Recognition of the Lj965 Prophage Protein by a Helical Minibinder

A tryptophan flanked by a threonine and a serine, on a strand with an arginine and an aspartate close behind, gives this binding site its character: a greasy, aromatic patch edged with charge. The target is the Lj965 prophage protein, a bacterial sequence that may be one domain of a larger protein. The binder is a 94-residue minibinder.

Target sequence: MSITQEEFKYLIGLKKEFKEKDEILLGPSPMTWSRDLNSLNSKDTFIVDFYRGSIEIKKYTFNKRHRTSIVMLRYDSQGRHTNPPGTDERSFDGPHVHIYREGFDAQWAFPISELSLAEDKNMEEVLRKIFNYCNIINYPVIKRSLF

Starting binder sequence: ETLREKQRRILRAIEREQIEFVYEEKHTSESVRERLRRLHRIKRRLDRLREEFDRESDDEDLREKIEMLQEILNEFIKVVEKKLEEVEAEEARQ

The tryptophan is target W33. Binder helix 1 lay along the strand T32 to D36, while helix 3 faced Y51, R52 and E56 on neighbouring strands and P30 in a loop. Structures and outcomes alike are computed: they record how a prediction model sees the interface, and nothing here was measured at the bench. Each mutant below was compared with the parent, the leading design at that point, which at first was the starting design.

1. L11->Y, in the middle of helix 1, was predicted to be harmful, and the parent was kept. In the parent, binder L11 packed against target T32, W33 and S34, a good use of a compact, greasy side chain. The mutant gave no pose reliable enough to show what Y11 touched. Tyrosine is larger and carries a polar hydroxyl, so it may have suited this close-packed spot poorly.

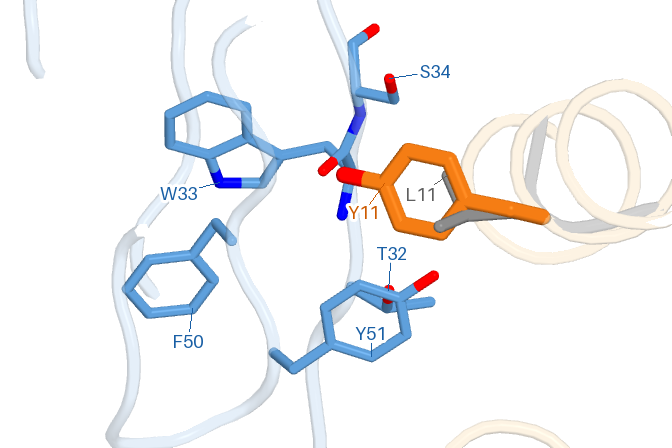
Binder L11->Y, with the old side chain in gray, the new one in orange and target residues T32, W33, S34, F50 and Y51 in blue; the mutant is laid onto the parent's pose. Only one of the repeated predictions is pictured each time, with dashes for its possible hydrogen bonds; the text counts only contacts that most of the models share.

2. E15->G, one helical turn further along, was predicted to be harmless, neither gain nor loss, and was not carried forward. Binder E15 had packed on target W33 and formed a salt bridge with R35; G15, with no side chain, only grazed T32. Elsewhere, binder R12 exchanged its salt bridge with target E20 for one with D36, I14 packed on T32, and Y23 hydrogen-bonded to E23. These new contacts may have made up for those lost.

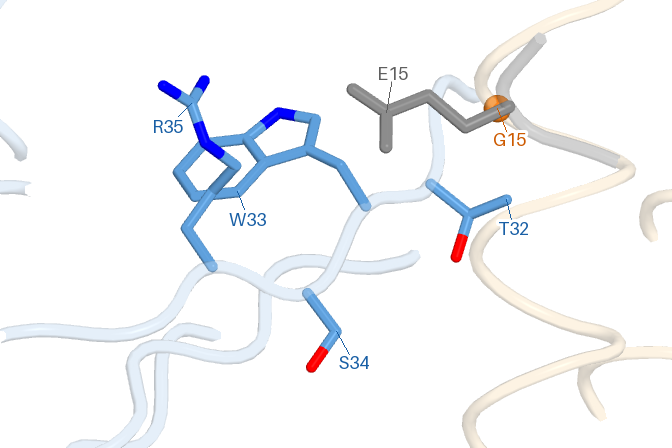
Binder E15->G beside target residues T32, W33, S34 and R35.

3. K65->Y, on helix 3, was predicted to destabilize the complex, so the parent stayed in place. Binder K65 had packed on target Y51 while its positive charge paired with E56. No dependable placement emerged for the mutant, leaving the contacts of Y65 unknown. The bulk of the aromatic ring may have been hard to accommodate here.

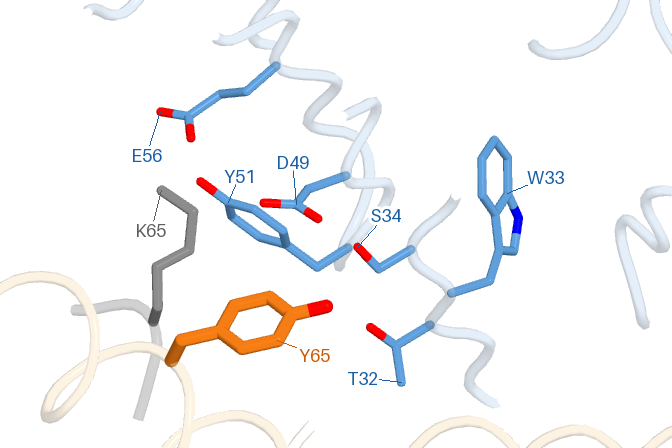
Binder K65->Y near target residues T32, W33, S34, D49, Y51 and E56.

4. With L69->F, also on helix 3, predicted affinity decreased, and the replacement was dropped. Binder L69 made only slight contact with target T32, so there was little interaction to lose. The mutant's pose was too uncertain to interpret. Phenylalanine is bulkier than leucine and may have crowded the interface, but the contacts do not settle the matter.

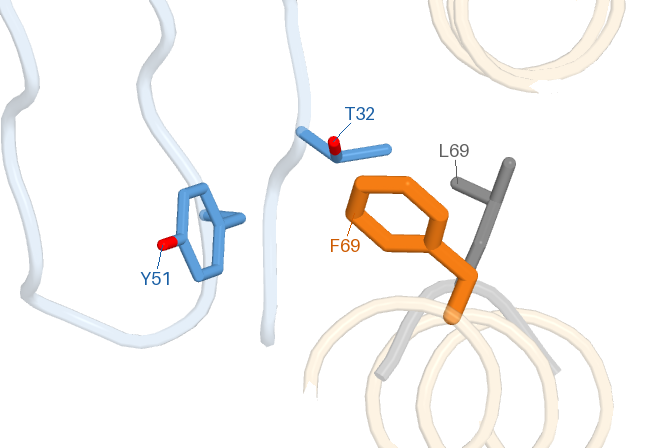
Binder L69->F with target residues T32 and Y51.

5. Q7->S, near the start of helix 1, was predicted to bind worse; the parent was unchanged. Binder Q7 lightly touched target Y51. Serine is also polar but much shorter, and a plausible reading is that it could not reach the tyrosine. The model offered no trustworthy position for S7 that would confirm this.

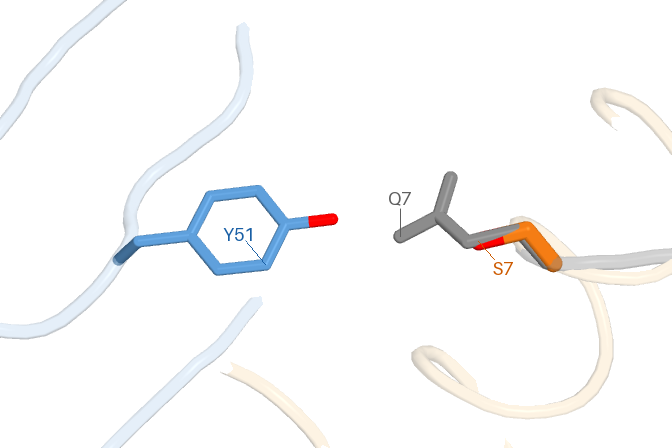
Binder Q7->S and target residue Y51, with the mutant laid onto the parent's pose.

6. E75->K, toward the end of helix 3, was predicted to be harmful and was set aside. Binder E75 packed on target P30 and formed a salt bridge with R52. Lysine reverses the charge, so repulsion from R52 is a likely cause, although the mutant's own contacts could not be read with confidence.

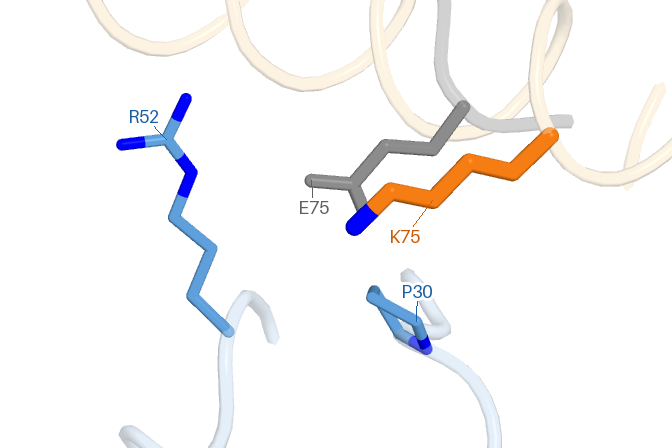
Binder E75->K with target residues P30 and R52.

7. V22->L, toward the end of helix 1, left the modelled interface about as good as before, and the parent was retained. Binder V22 had packed on target L25 and F147; L22 kept only a light touch on L25. Both side chains are greasy and similar in size, which may be why the exchange was tolerated despite the thinner contact.

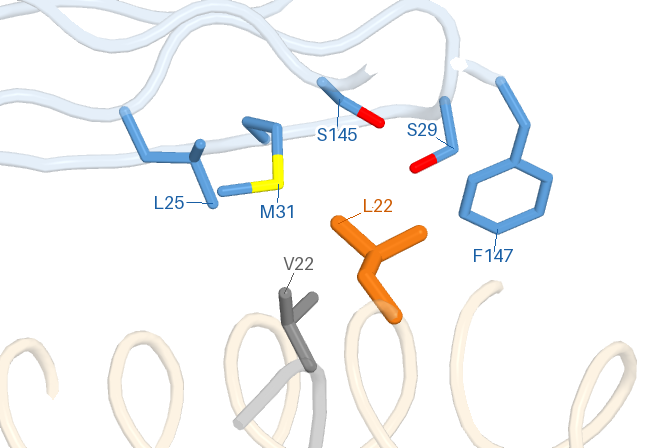
Binder V22->L among target residues L25, S29, M31, S145 and F147.

8. D61->E, at the target-facing side of helix 3, was predicted to be harmless and was not adopted. Binder D61 sat close to target E56, negative beside negative. E61 remained near E56 but added a salt bridge with K58 and a hydrogen bond to S69, while binder V22 lost its packing on F147. The persisting repulsion may have offset the new attractions.

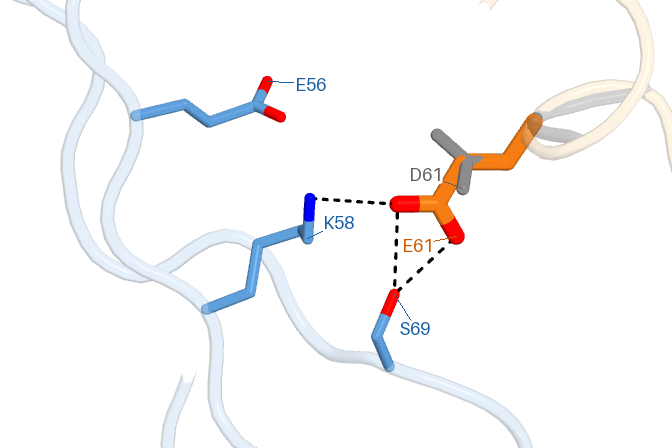
Binder D61->E near target residues E56, K58 and S69, with the old binder laid onto the new pose.

9. E75->L was predicted to bind worse, and the parent again stood. This second replacement of binder E75 removed the charge without reversing it, ending any possibility of the salt bridge with target R52. Leucine could in principle still pack on P30, but no pose was firm enough to show it. Together with E75->K, the result suggests that the negative charge itself matters here.

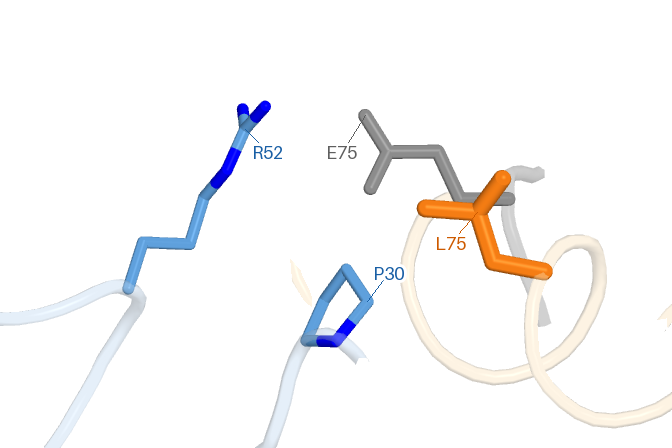
Binder E75->L with target residues P30 and R52.

10. K65->N was predicted to be helpful, and the mutant became the new parent. The salt bridge between binder K65 and target E56 disappeared, but N65 still packed on Y51 and hydrogen-bonded to both E56 and R74. Binder I14 also packed on T32, M68 on S54 and L69 on Y51. A short, neutral amide can serve an acidic and a basic neighbour at once, which may explain the gain.

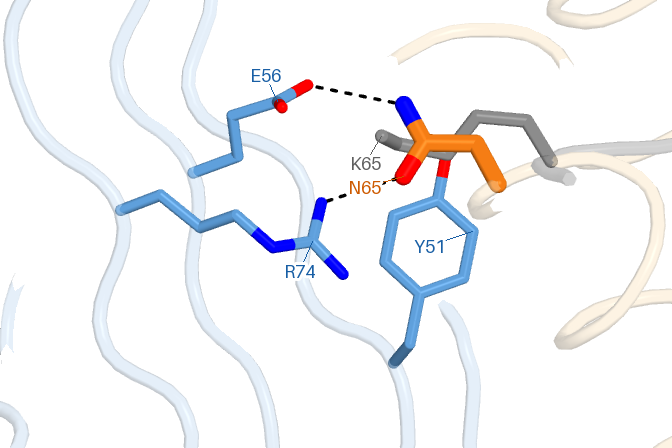
Binder K65->N with target residues Y51, E56 and R74.

11. R8->Y, on helix 1, was predicted to destabilize the complex severely and was rejected. In the current parent, binder R8 formed a salt bridge with target D36, hydrogen-bonded to S34 and packed on S34 and I47. Tyrosine has no positive charge to offer D36, a probable reason for the large loss. Its actual contacts remained unresolved.

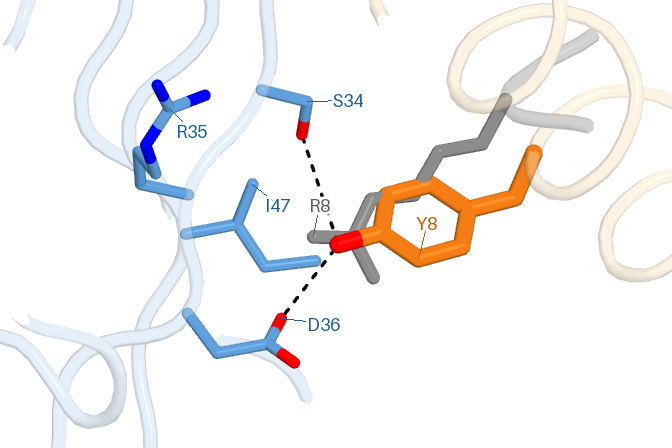
Binder R8->Y with target residues S34, R35, D36 and I47.

12. With Q7->E, predicted affinity increased, and this mutant became the parent. Binder Q7 had hydrogen-bonded to target Y51, and E7 did the same. Glutamate matches glutamine in length, so the reach to Y51 was preserved, but an unchanged contact does not explain an improvement. The cause is open.

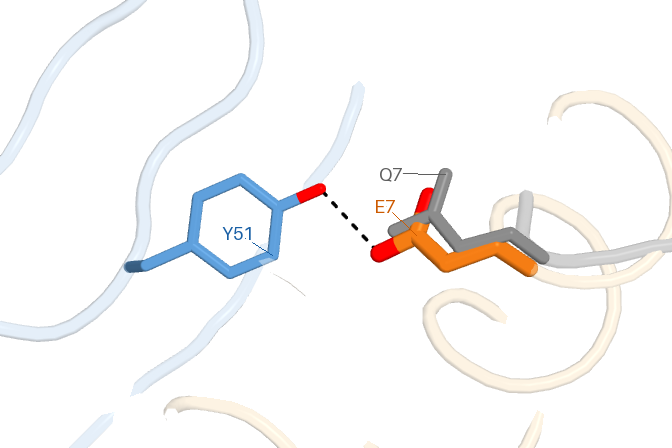
Binder Q7->E and target residue Y51.

13. Q18->L, on helix 1, was predicted to be harmless, and the parent was kept. The side chain of binder Q18 had hydrogen-bonded to the backbone of target P30 and T32 and packed on M31. L18 gave up those hydrogen bonds and packed on P30 and M31, while binder V22 regained packing on F147. Greasy contact may have compensated for the lost polar ones.

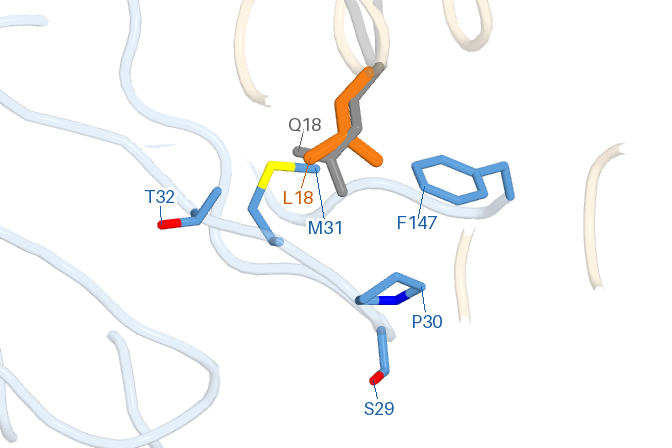
Binder Q18->L with target residues S29, P30, M31, T32 and F147.

14. D61->L was predicted to stabilize the complex greatly, and it was carried forward as the new parent. It removed the negative charge that binder D61 had held near target E56. L61 packed on V71 and R74, and its backbone hydrogen-bonded to R74. Binder R4 now formed a salt bridge with E56, and N65 a hydrogen bond to Y51. Relief from repulsion, which D61->E had not provided, is the likeliest reason.

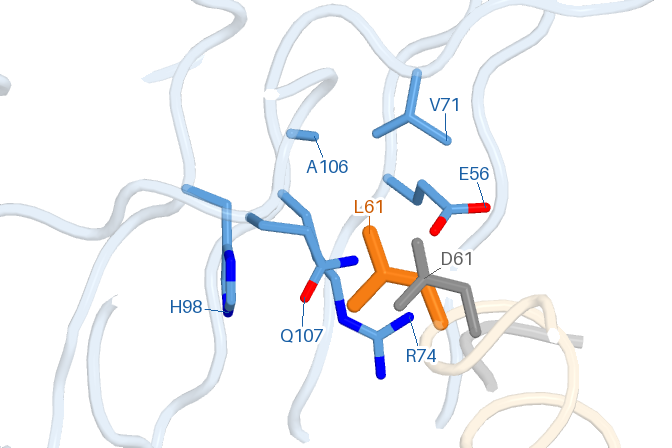
Binder D61->L among target residues E56, V71, R74, H98, A106 and Q107.

15. N65->K, which restored the original lysine in the newer parent, was predicted to be strongly harmful and was discarded. K65 packed on target D49 and Y51 and formed salt bridges with D49 and E56, but it lay close to the like-charged K58 and lost the hydrogen bonds of N65, including that to R74. Binder E5 lost its salt bridge with R67, E7 its hydrogen bond to Y51, and L11 its packing on Y51. E15 gained packing on T32, L61 on A106 and M68 on R52. A positive charge in partly basic surroundings may have cost more than its salt bridges returned.

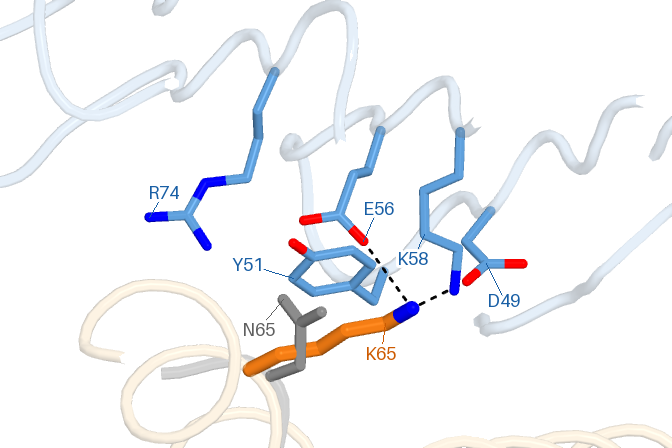
Binder N65->K with target residues D49, Y51, E56, K58 and R74.

16. L11->I was predicted to make no real difference, so L11 remained. Both side chains packed on target T32, W33, S34, D49 and Y51; the one loss was the hydrogen bond from binder E15 to the backbone of S34. Isoleucine is as greasy as leucine and the same size, which fits the neutral outcome.

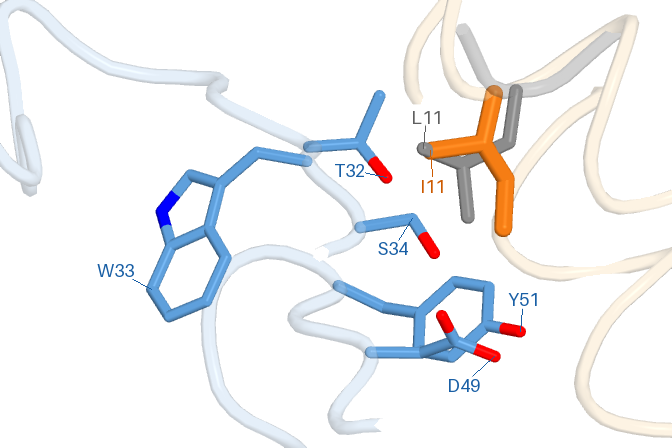
Binder L11->I with target residues T32, W33, S34, D49 and Y51.

The overall best was therefore the mutant from the fourteenth trial, carrying K65->N, Q7->E and D61->L. It was predicted to bind far better than the starting design.

Final binder sequence: ETLREKERRILRAIEREQIEFVYEEKHTSESVRERLRRLHRIKRRLDRLREEFDRESDDELLRENIEMLQEILNEFIKVVEKKLEEVEAEEARQ

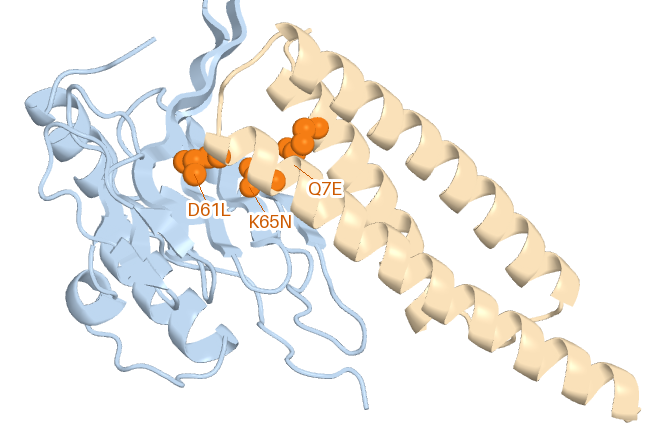
The whole final complex, with the target in pale blue, the binder in pale orange and the side chains that differ from the start as orange spheres.

What this target wants from a binder, as far as the predictions favor anything, is a greasy centre with well-matched charges around it. Position 11 should carry a compact aliphatic side chain against T32, W33 and S34; leucine and isoleucine served equally, tyrosine did not. Position 8 favors arginine, which pairs with D36, and position 75 favors glutamate, which pairs with R52.

Position 65, between Y51, E56 and R74, favors asparagine; both lysine and tyrosine fared worse. Position 61 favors leucine over an acid, since either acid sat close to E56. Position 7 needs enough length to reach Y51, with glutamate preferred to glutamine for reasons the contacts do not reveal. Leucine is the safer choice at position 69, where phenylalanine was unfavorable.

Positions 15, 18 and 22 tolerated the single replacements tried, though this says nothing about combining them. The main things to avoid are negative charge beside E56, positive charge facing R52, and large aromatic rings at positions 11, 65 and 69.